The target was a bacterial PIN domain nuclease.

Target sequence: MRLLLDTQVALWWLTASPRLSKSSRELMVRSPCAVSVASVWEVDLKHRLGKLPIAPGRFRDEMRSAGATVLSVIDEHVLTRVKAAESHRDPFDRLLLSVAEAENFVLLTADTALIALGRQEPRLPIRNA

Starting minibinder sequence: MSEEVRKAYMELLSPEDRLTLLGMEEDSFKNSDLEKIKEKQEERLRSLRERYEKKVKEAKSEEERRAYEEAYRIVMKKLNEFFERIIKEKAQ

Co-folded model of the target and the binder:
Amino acid sequence: MRLLLDTQVALWWLTASPRLSKSSRELMVRSPCAVSVASVWEVDLKHRLGKLPIAPGRFRDEMRSAGATVLSVIDEHVLTRVKAAESHRDPFDRLLLSVAEAENFVLLTADTALIALGRQEPRLPIRNA
Amino acid sequence: MSEEVRKAYMELLSPEDRLTLLGMEEDSFKNSDLEKIKEKQEERLRSLRERYEKKVKEAKSEEERRAYEEAYRIVMKKLNEFFERIIKEKAQ
């Protein structure tokens, strides 16, 4: 199983947050992990807005040091459509789900709307963190 | 960097080290005097060395020992670079 981490899960991992469940931590240890540059961009936007004290360059560097692959965003990521997710409001989440589809990852997420979507459409590559 | 080294890296980082490397403590250091920052640097590097030595002593294989040794050098370099940057900025 190859895991794509959503931005929140990646932040929980890097900060050793207790919000990341024990089962998720164990899964992440034994599974190849990736994070998209889209998450780096989301960190940058939140940092510029003063909502996150973590600079995007440090986020990227620590994700690499922790063993995650940092994936560039490519045209296939943007062009891959996940129809069930088109009504989802968060464009970062939609892009991350498209990356997971295009690259054959399972998106590990704490987003309740994405988790609910995965329950409605079990074939979608979504896993609850 | 090997999977073993990356695992060792994450295990050697204290929660405080993780926040430091993410840059989350910058404002706290901005308000500290230079000597306190230097004392904190020495304290953090000493604590890291102690964790490293314990892990090496408990290592079950040469591969594991070498992984902790490499991870220790990486963490030590990153922490030292953080503190040296802050010290240099305060000295200006």
């Amino acid at each position: 199983m190859r895991l794509l981490l959503d931005t929140q899960v990646a932040l929980w991992w890097l900060t050793a947050s207790p919000r990341l469940s024990k089962s998720s931590r164990e899964l992440m240890v034994r599974s190849p992990c990736a994070v998209s540059v889209a998450s780096v961009w989301e960190v940058d936007l939140k940092h510029r807005l003063g909502k996150l004290p973590i600079a995007p360059g440090r986020f990227r560097d620590e994700m690499r040091s922790a063993g995650a692959t940092v994936l560039s965003v490519i045209d296939e990521h943007v062009l891959t459509r996940v129809k069930a997710a088109e009504s989802h409001r968060d464009p970062f989440d939609r892009l991350l789900l498209s990356v997971a589809e295009a690259e054959n990852f399972v998106l590990l997420t704490a987003d309740t709307a994405l988790i609910a979507l995965g329950r409605q459409e079990p074939r979608l590559p979504i896993r609850n963190a | 960097m090997s999977e073993e080294v990356r695992k060792a890296y994450m295990e050697l980082l204290s929660p405080e080290d993780r926040l430091t490397l993410l840059g989350m403590e910058e404002d706290s250091f901005k308000n500290s005097d230079l000597e306190k920052i230097k004392e904190k640097q020495e304290e953090r590097l000493r604590s890291l060395r102690e964790r490293y030595e314990k892990k090496v002593k408990e290592a079950k294989s040469e591969e594991e020992r070498r992984a902790y040794e490499e991870a220790y050098r990486i963490v030590m370099k990153k922490l030292n670079e953080f503190f040296e940057r802050i010290i240099k900025e305060k000295a200006q």

All structures and binding effects described here were computed, and none was measured.

The first step made Tyr9Met in helix 1 of the starting binder, which served as the template, or best design so far. It came out far behind in the prediction. Tyr9 had hydrogen-bonded to the target's Glu62 and packed against its Ser65. Methionine offered neither ring nor hydroxyl, and the variant had no reliable placement on the target.

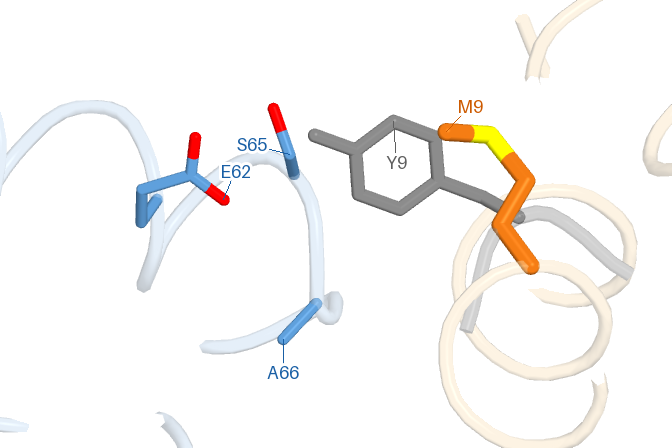
Tyr9Met beside the target's Glu62, Ser65 and Ala66, with the old side chain gray, the new one orange and target residues blue. Only one of the repeated predictions is pictured each time, with dashes for its possible hydrogen bonds; only those that persist from model to model count as bonds in the text.

Leu21Glu, in helix 2, also fell far behind. The leucine had rested against the target's Glu62, so the substitution plausibly brought like charges together. No convincing complex emerged.

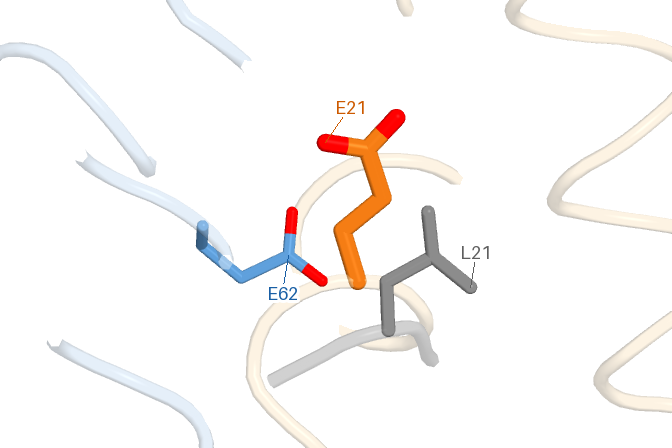
Leu21Glu near the target's Glu62.

The next step combined Glu3Pro/Arg18Asn/Leu21Tyr and trailed by a wide margin. Glu3, in helix 1, had only grazed the target's Val29, but Arg18, in helix 2, had hydrogen-bonded to the target's Trp13 backbone and packed on its Ala16. Asparagine's shorter reach or tyrosine's bulk beside the target's Glu62 might have mattered, though the binding mode was uncertain and no single change could be blamed.

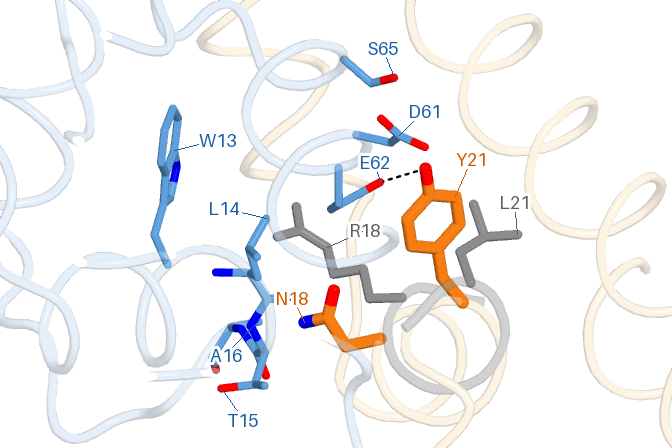
Arg18Asn and Leu21Tyr with target residues including Trp13, Ala16 and Glu62.

With Lys78Tyr, in helix 5, the prediction put the binder far behind. Lys78 had formed a salt bridge with the target's Glu62 and a hydrogen bond with its Ser65. A neutral ring could not replace that charge pairing, which may be why the model found no dependable pose.

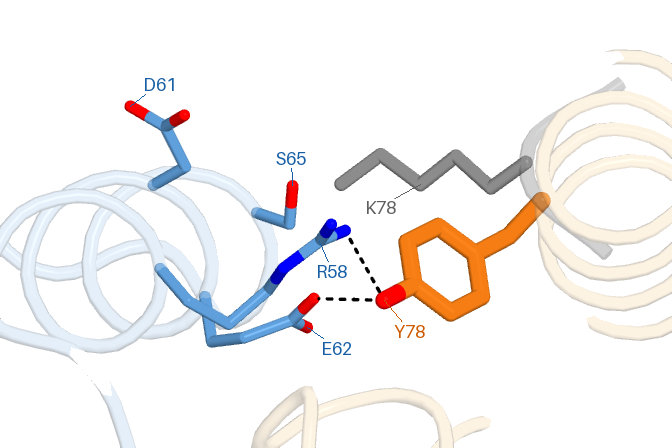
Lys78Tyr among the target's Arg58, Asp61, Glu62 and Ser65.

Leu19Ile, in helix 2, came out about level with the template. Both isomers packed against the target's Thr15, suggesting that this contact tolerated a shift in branching. The leucine stayed.

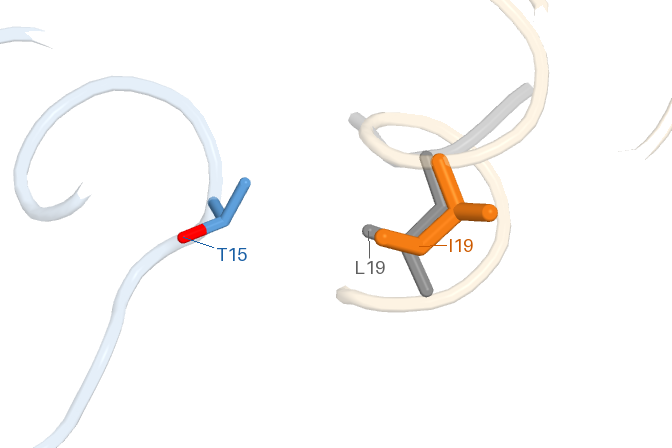
Leu19Ile beside the target's Thr15.

For Lys7Glu, in helix 1, the prediction was essentially unchanged. Lysine had made no lasting contact, and glutamate merely brushed the target's Val29, while the binder's Arg18 picked up packing on the target's Leu14. Charge seemed to matter little here, and the substitution was dropped.

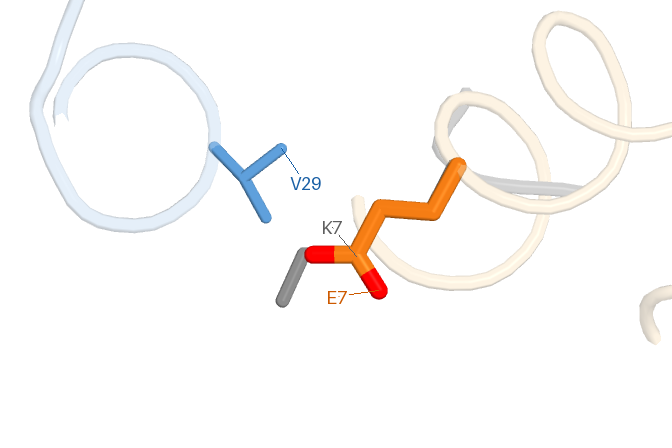
Lys7Glu near the target's Val29.

Tyr9Phe landed far behind the template. It kept the ring that had lain against the target's Ser65 and removed only the hydroxyl, yet the binder could no longer be placed with confidence. Together with the methionine result, this pointed to the importance of the hydrogen bond to the target's Glu62.

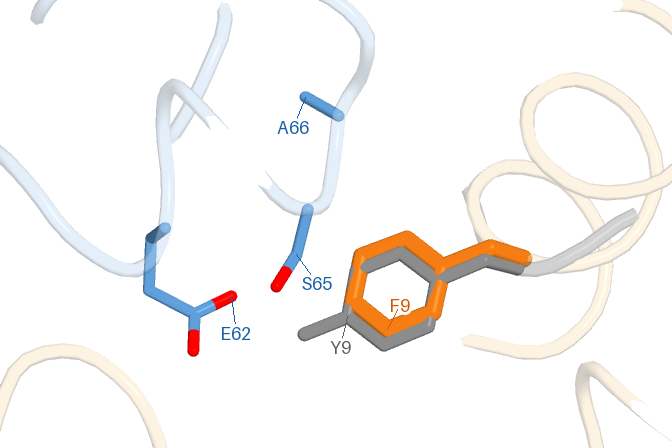
Tyr9Phe laid onto the template's pose, with the target's Glu62, Ser65 and Ala66.

Arg18Lys/Leu22Phe/Arg85Lys came out far behind as well, leaving no trustworthy pose. Leu22, in helix 2, had packed against the target's Leu14, Ile54 and Glu62, where phenylalanine may have been too large. Lysine had fewer hydrogen-bond donors than Arg18 to offer the target's Trp13 backbone, and at position 85, in helix 5, it preserved a positive charge that had sat near the target's Arg58. These effects could not be separated.

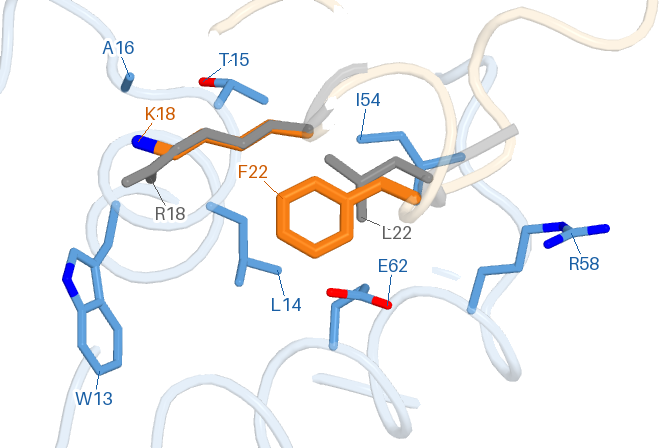
Leu22Phe and Arg18Lys laid onto the template's pose, with target residues including Trp13, Leu14, Ile54 and Glu62.

Leu21Arg finished behind the template. Arginine could in principle have paired with the target's Glu62, against which leucine had packed, but no well-defined complex appeared. An opposite charge was apparently not enough.

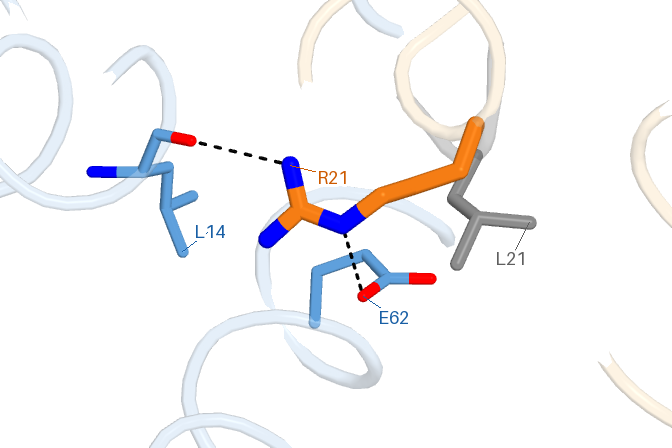
Leu21Arg with the target's Leu14 and Glu62.

The prediction also placed Leu21Met behind, again with an uncertain pose. Methionine was hydrophobic like leucine, but unbranched and more flexible. Since acidic, basic and nonpolar replacements had all lost ground, leucine's particular fit against the target's Glu62 seemed to matter.

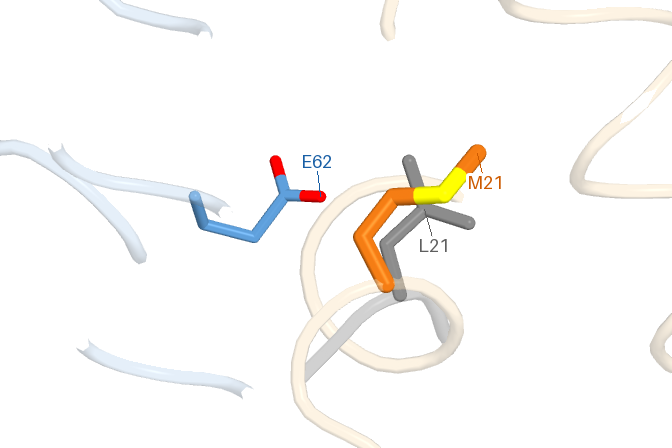
Leu21Met next to the target's Glu62.

Pro15Lys, in helix 2, came out ahead and became the template. The proline had made no steady contact, and the lysine only skimmed the target's Thr15, Ala16 and Pro18. Such light contacts did not readily explain the gain.

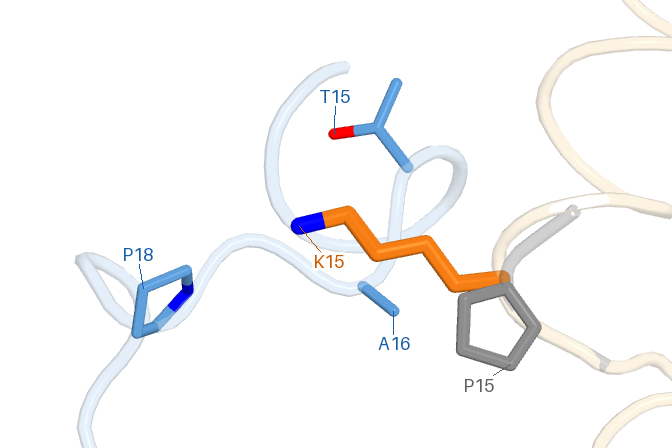
Pro15Lys near the target's Thr15, Ala16 and Pro18.

Ile74Lys, in helix 5, pulled ahead of that template and was carried forward. Isoleucine had not consistently reached the target, whereas the longer lysine packed against the target's Ser65 and hydrogen-bonded to its backbone, a likely source of the gain.

Contacts shifted elsewhere too. The binder's Glu3 now packed on the target's Val29 and Arg30, and its Arg6 bonded to the target's Ser31 backbone. The binder's Met1 and Arg6 lost their packing on the target's Ser65 and Ala66, respectively.

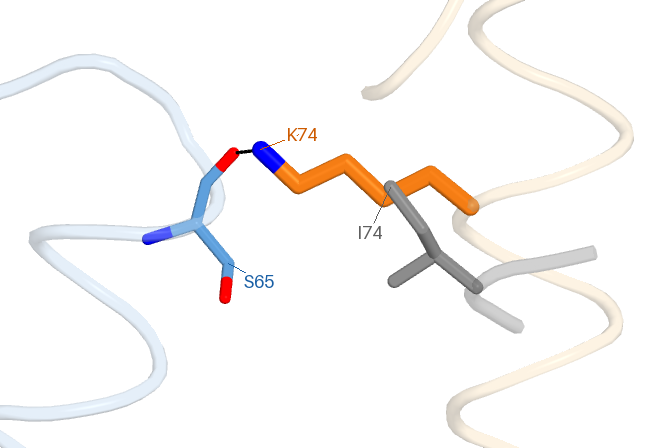
Ile74Lys beside the target's Ser65.

Leu22Tyr dropped far behind in the prediction. Leucine had fitted against the target's Leu14, Ile54 and Glu62, and a large ring with a polar tip probably suited that partly hydrophobic patch poorly. The variant's position on the target was unresolved.

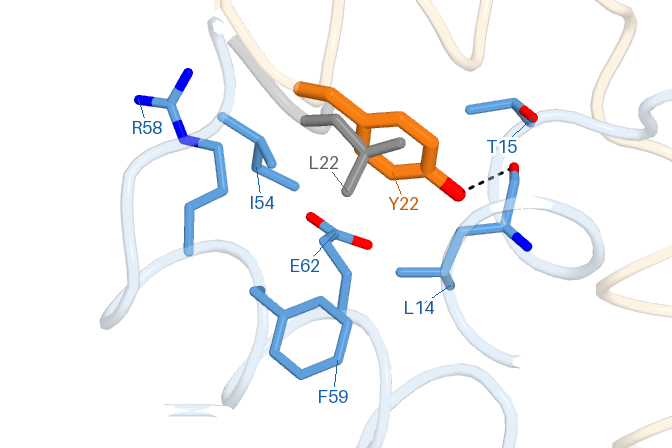
Leu22Tyr among target residues including Leu14, Ile54 and Glu62.

Leu22Asn likewise ended far behind, without a credible pose. Asparagine was close to leucine in shape but polar, so avoiding bulk did not suffice. The target's Leu14 and Ile54 appeared to need a nonpolar partner.

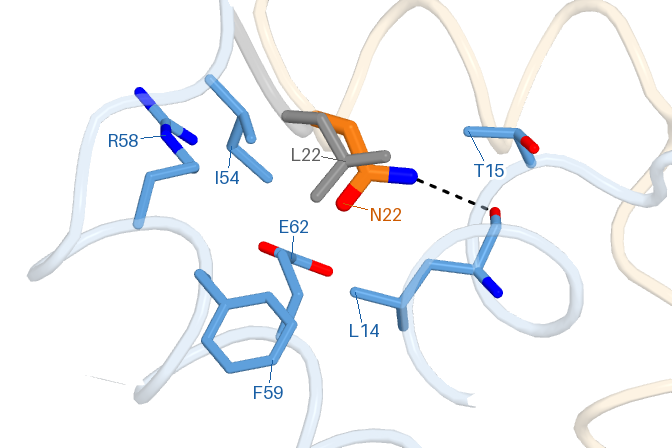
Leu22Asn with target residues including Leu14, Ile54 and Glu62.

The step Leu22Ile/Glu26His/Lys74Ala came out far behind. Isoleucine kept leucine's contacts with the target's Leu14, Ile54 and Glu62. Histidine, in helix 3, gave up Glu26's salt bridge to the target's Arg58, and alanine lost Lys74's hold on the target's Ser65. Those polar losses were the more obvious suspects, although this step isolated none of the substitutions.

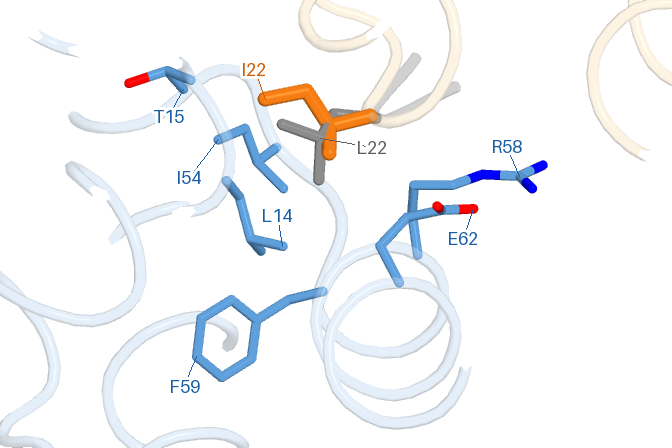
Leu22Ile amid target residues including Leu14, Ile54 and Glu62.

Glu3Pro on its own ran about even with the template and was not kept. Glutamate's packing on the target's Val29 and Arg30 faded to a light touch. Meanwhile the binder's Arg6 gained packing on the target's Trp13 and a hydrogen bond to its Met28 backbone, but lost packing on its Gly67. Proline was probably tolerated because it sat near the start of helix 1, where its missing backbone NH cost little.

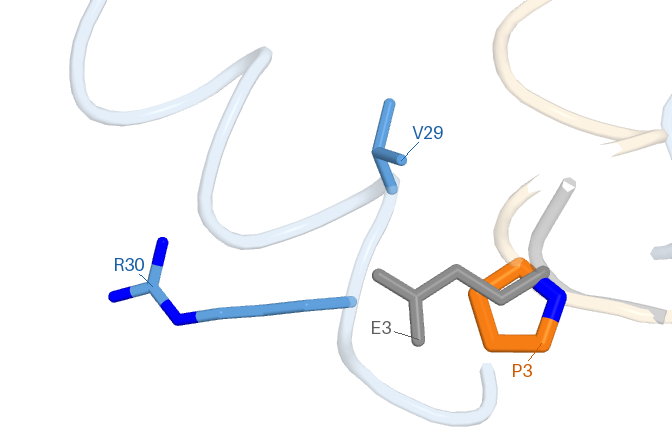
Glu3Pro beside the target's Val29 and Arg30.

Glu3Pro/Leu19Tyr/Phe82Ala came out ahead, and all three substitutions entered the template. Pro3 packed on the target's Val29 but no longer on Arg30, and Tyr19 took over leucine's contact with the target's Thr15. Ala82, in helix 5, gave up phenylalanine's faint contact with the target's Arg58.

The binder's Arg6 made the same trade as in the previous step and also bonded to the target's Ala66 backbone, while the binder's Met10 and Arg18 lost packing on the target's Ala66 and Leu14, respectively. Since Glu3Pro alone had been neutral, the gain presumably needed at least one of its companions.

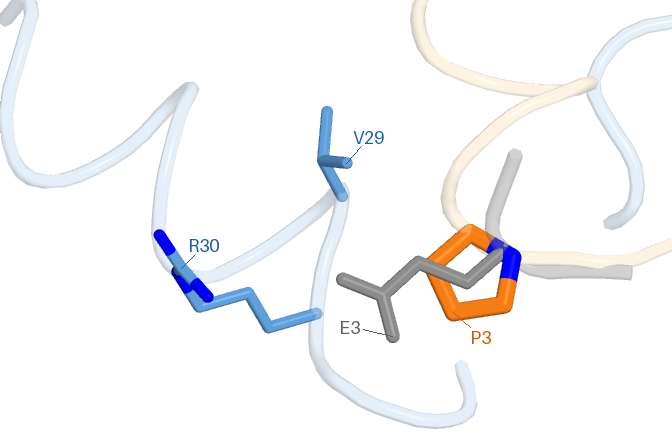
Glu3Pro with the target's Val29 and Arg30.

Leu22Arg left the design far behind, with no secure placement. Although the target's Glu62 lay nearby, a long, charged side chain was probably a poor match for its Leu14 and Ile54. As with tyrosine and asparagine, a polar group had entered a spot that seemed to favor nonpolar packing.

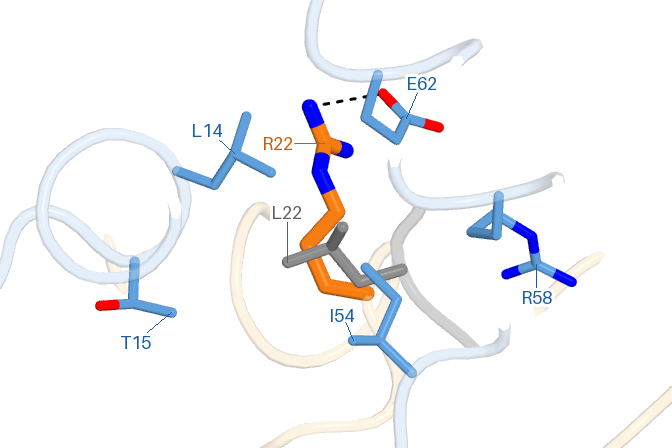
Leu22Arg among target residues including Leu14, Ile54, Arg58 and Glu62.

Arg6Val/Tyr19Gln/Met24Gln came out far behind in the prediction. In helix 1, valine still packed on the target's Trp13 but could not make arginine's hydrogen bonds to the backbone of Met28, Val29, Ser31, Ala66 and Gly67. Gln19 lost the target's Thr15, while Gln24, in helix 3, kept methionine's packing on the target's Pro53 and Ile54.

The binder's Met10 regained the target's Ala66, but its Met1 lost packing on the target's Gly67 and its Lys74 lost the bond to the target's Ser65 backbone. Losing the Arg6 network was a plausible cause, though it was not tested alone.

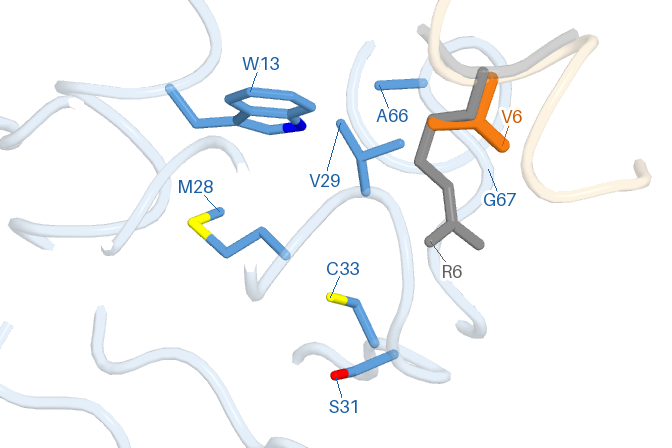
Arg6Val with target residues including Trp13, Met28, Val29, Ser31, Ala66 and Gly67.

The best design overall therefore carried Glu3Pro/Pro15Lys/Leu19Tyr/Ile74Lys/Phe82Ala. It came out far ahead of the starting binder in the prediction, with a confidently modelled interface.

Final sequence: MSPEVRKAYMELLSKEDRYTLLGMEEDSFKNSDLEKIKEKQEERLRSLRERYEKKVKEAKSEEERRAYEEAYRKVMKKLNEAFERIIKEKAQ

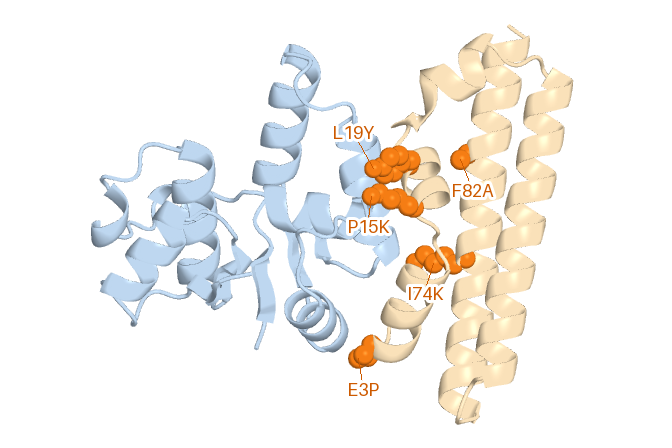
The whole final complex, with the target pale blue, the binder pale orange and the side chains that differ from the start as orange spheres.

Around the target's Glu62 and Ser65, the predictions favored a binder with a tyrosine hydroxyl at position 9, leucine at 21, a positively charged lysine at 78 and another lysine at 74 to reach the backbone. Against the target's Leu14 and Ile54, they favored a compact nonpolar side chain at binder position 22, with leucine the best supported.

Arginines at binder positions 6 and 18 supplied hydrogen bonds to the target's backbone, though both were replaced only alongside other substitutions. Lysine was preferred to proline at 15 for unclear reasons, while positions 3, 7 and 19 tolerated some variation.

The predictions argued against removing the binder's Tyr9 hydroxyl or Lys78 charge, putting polar or bulky groups at position 22, and trading Leu21 for a charged or more flexible residue, even one whose charge complemented the target.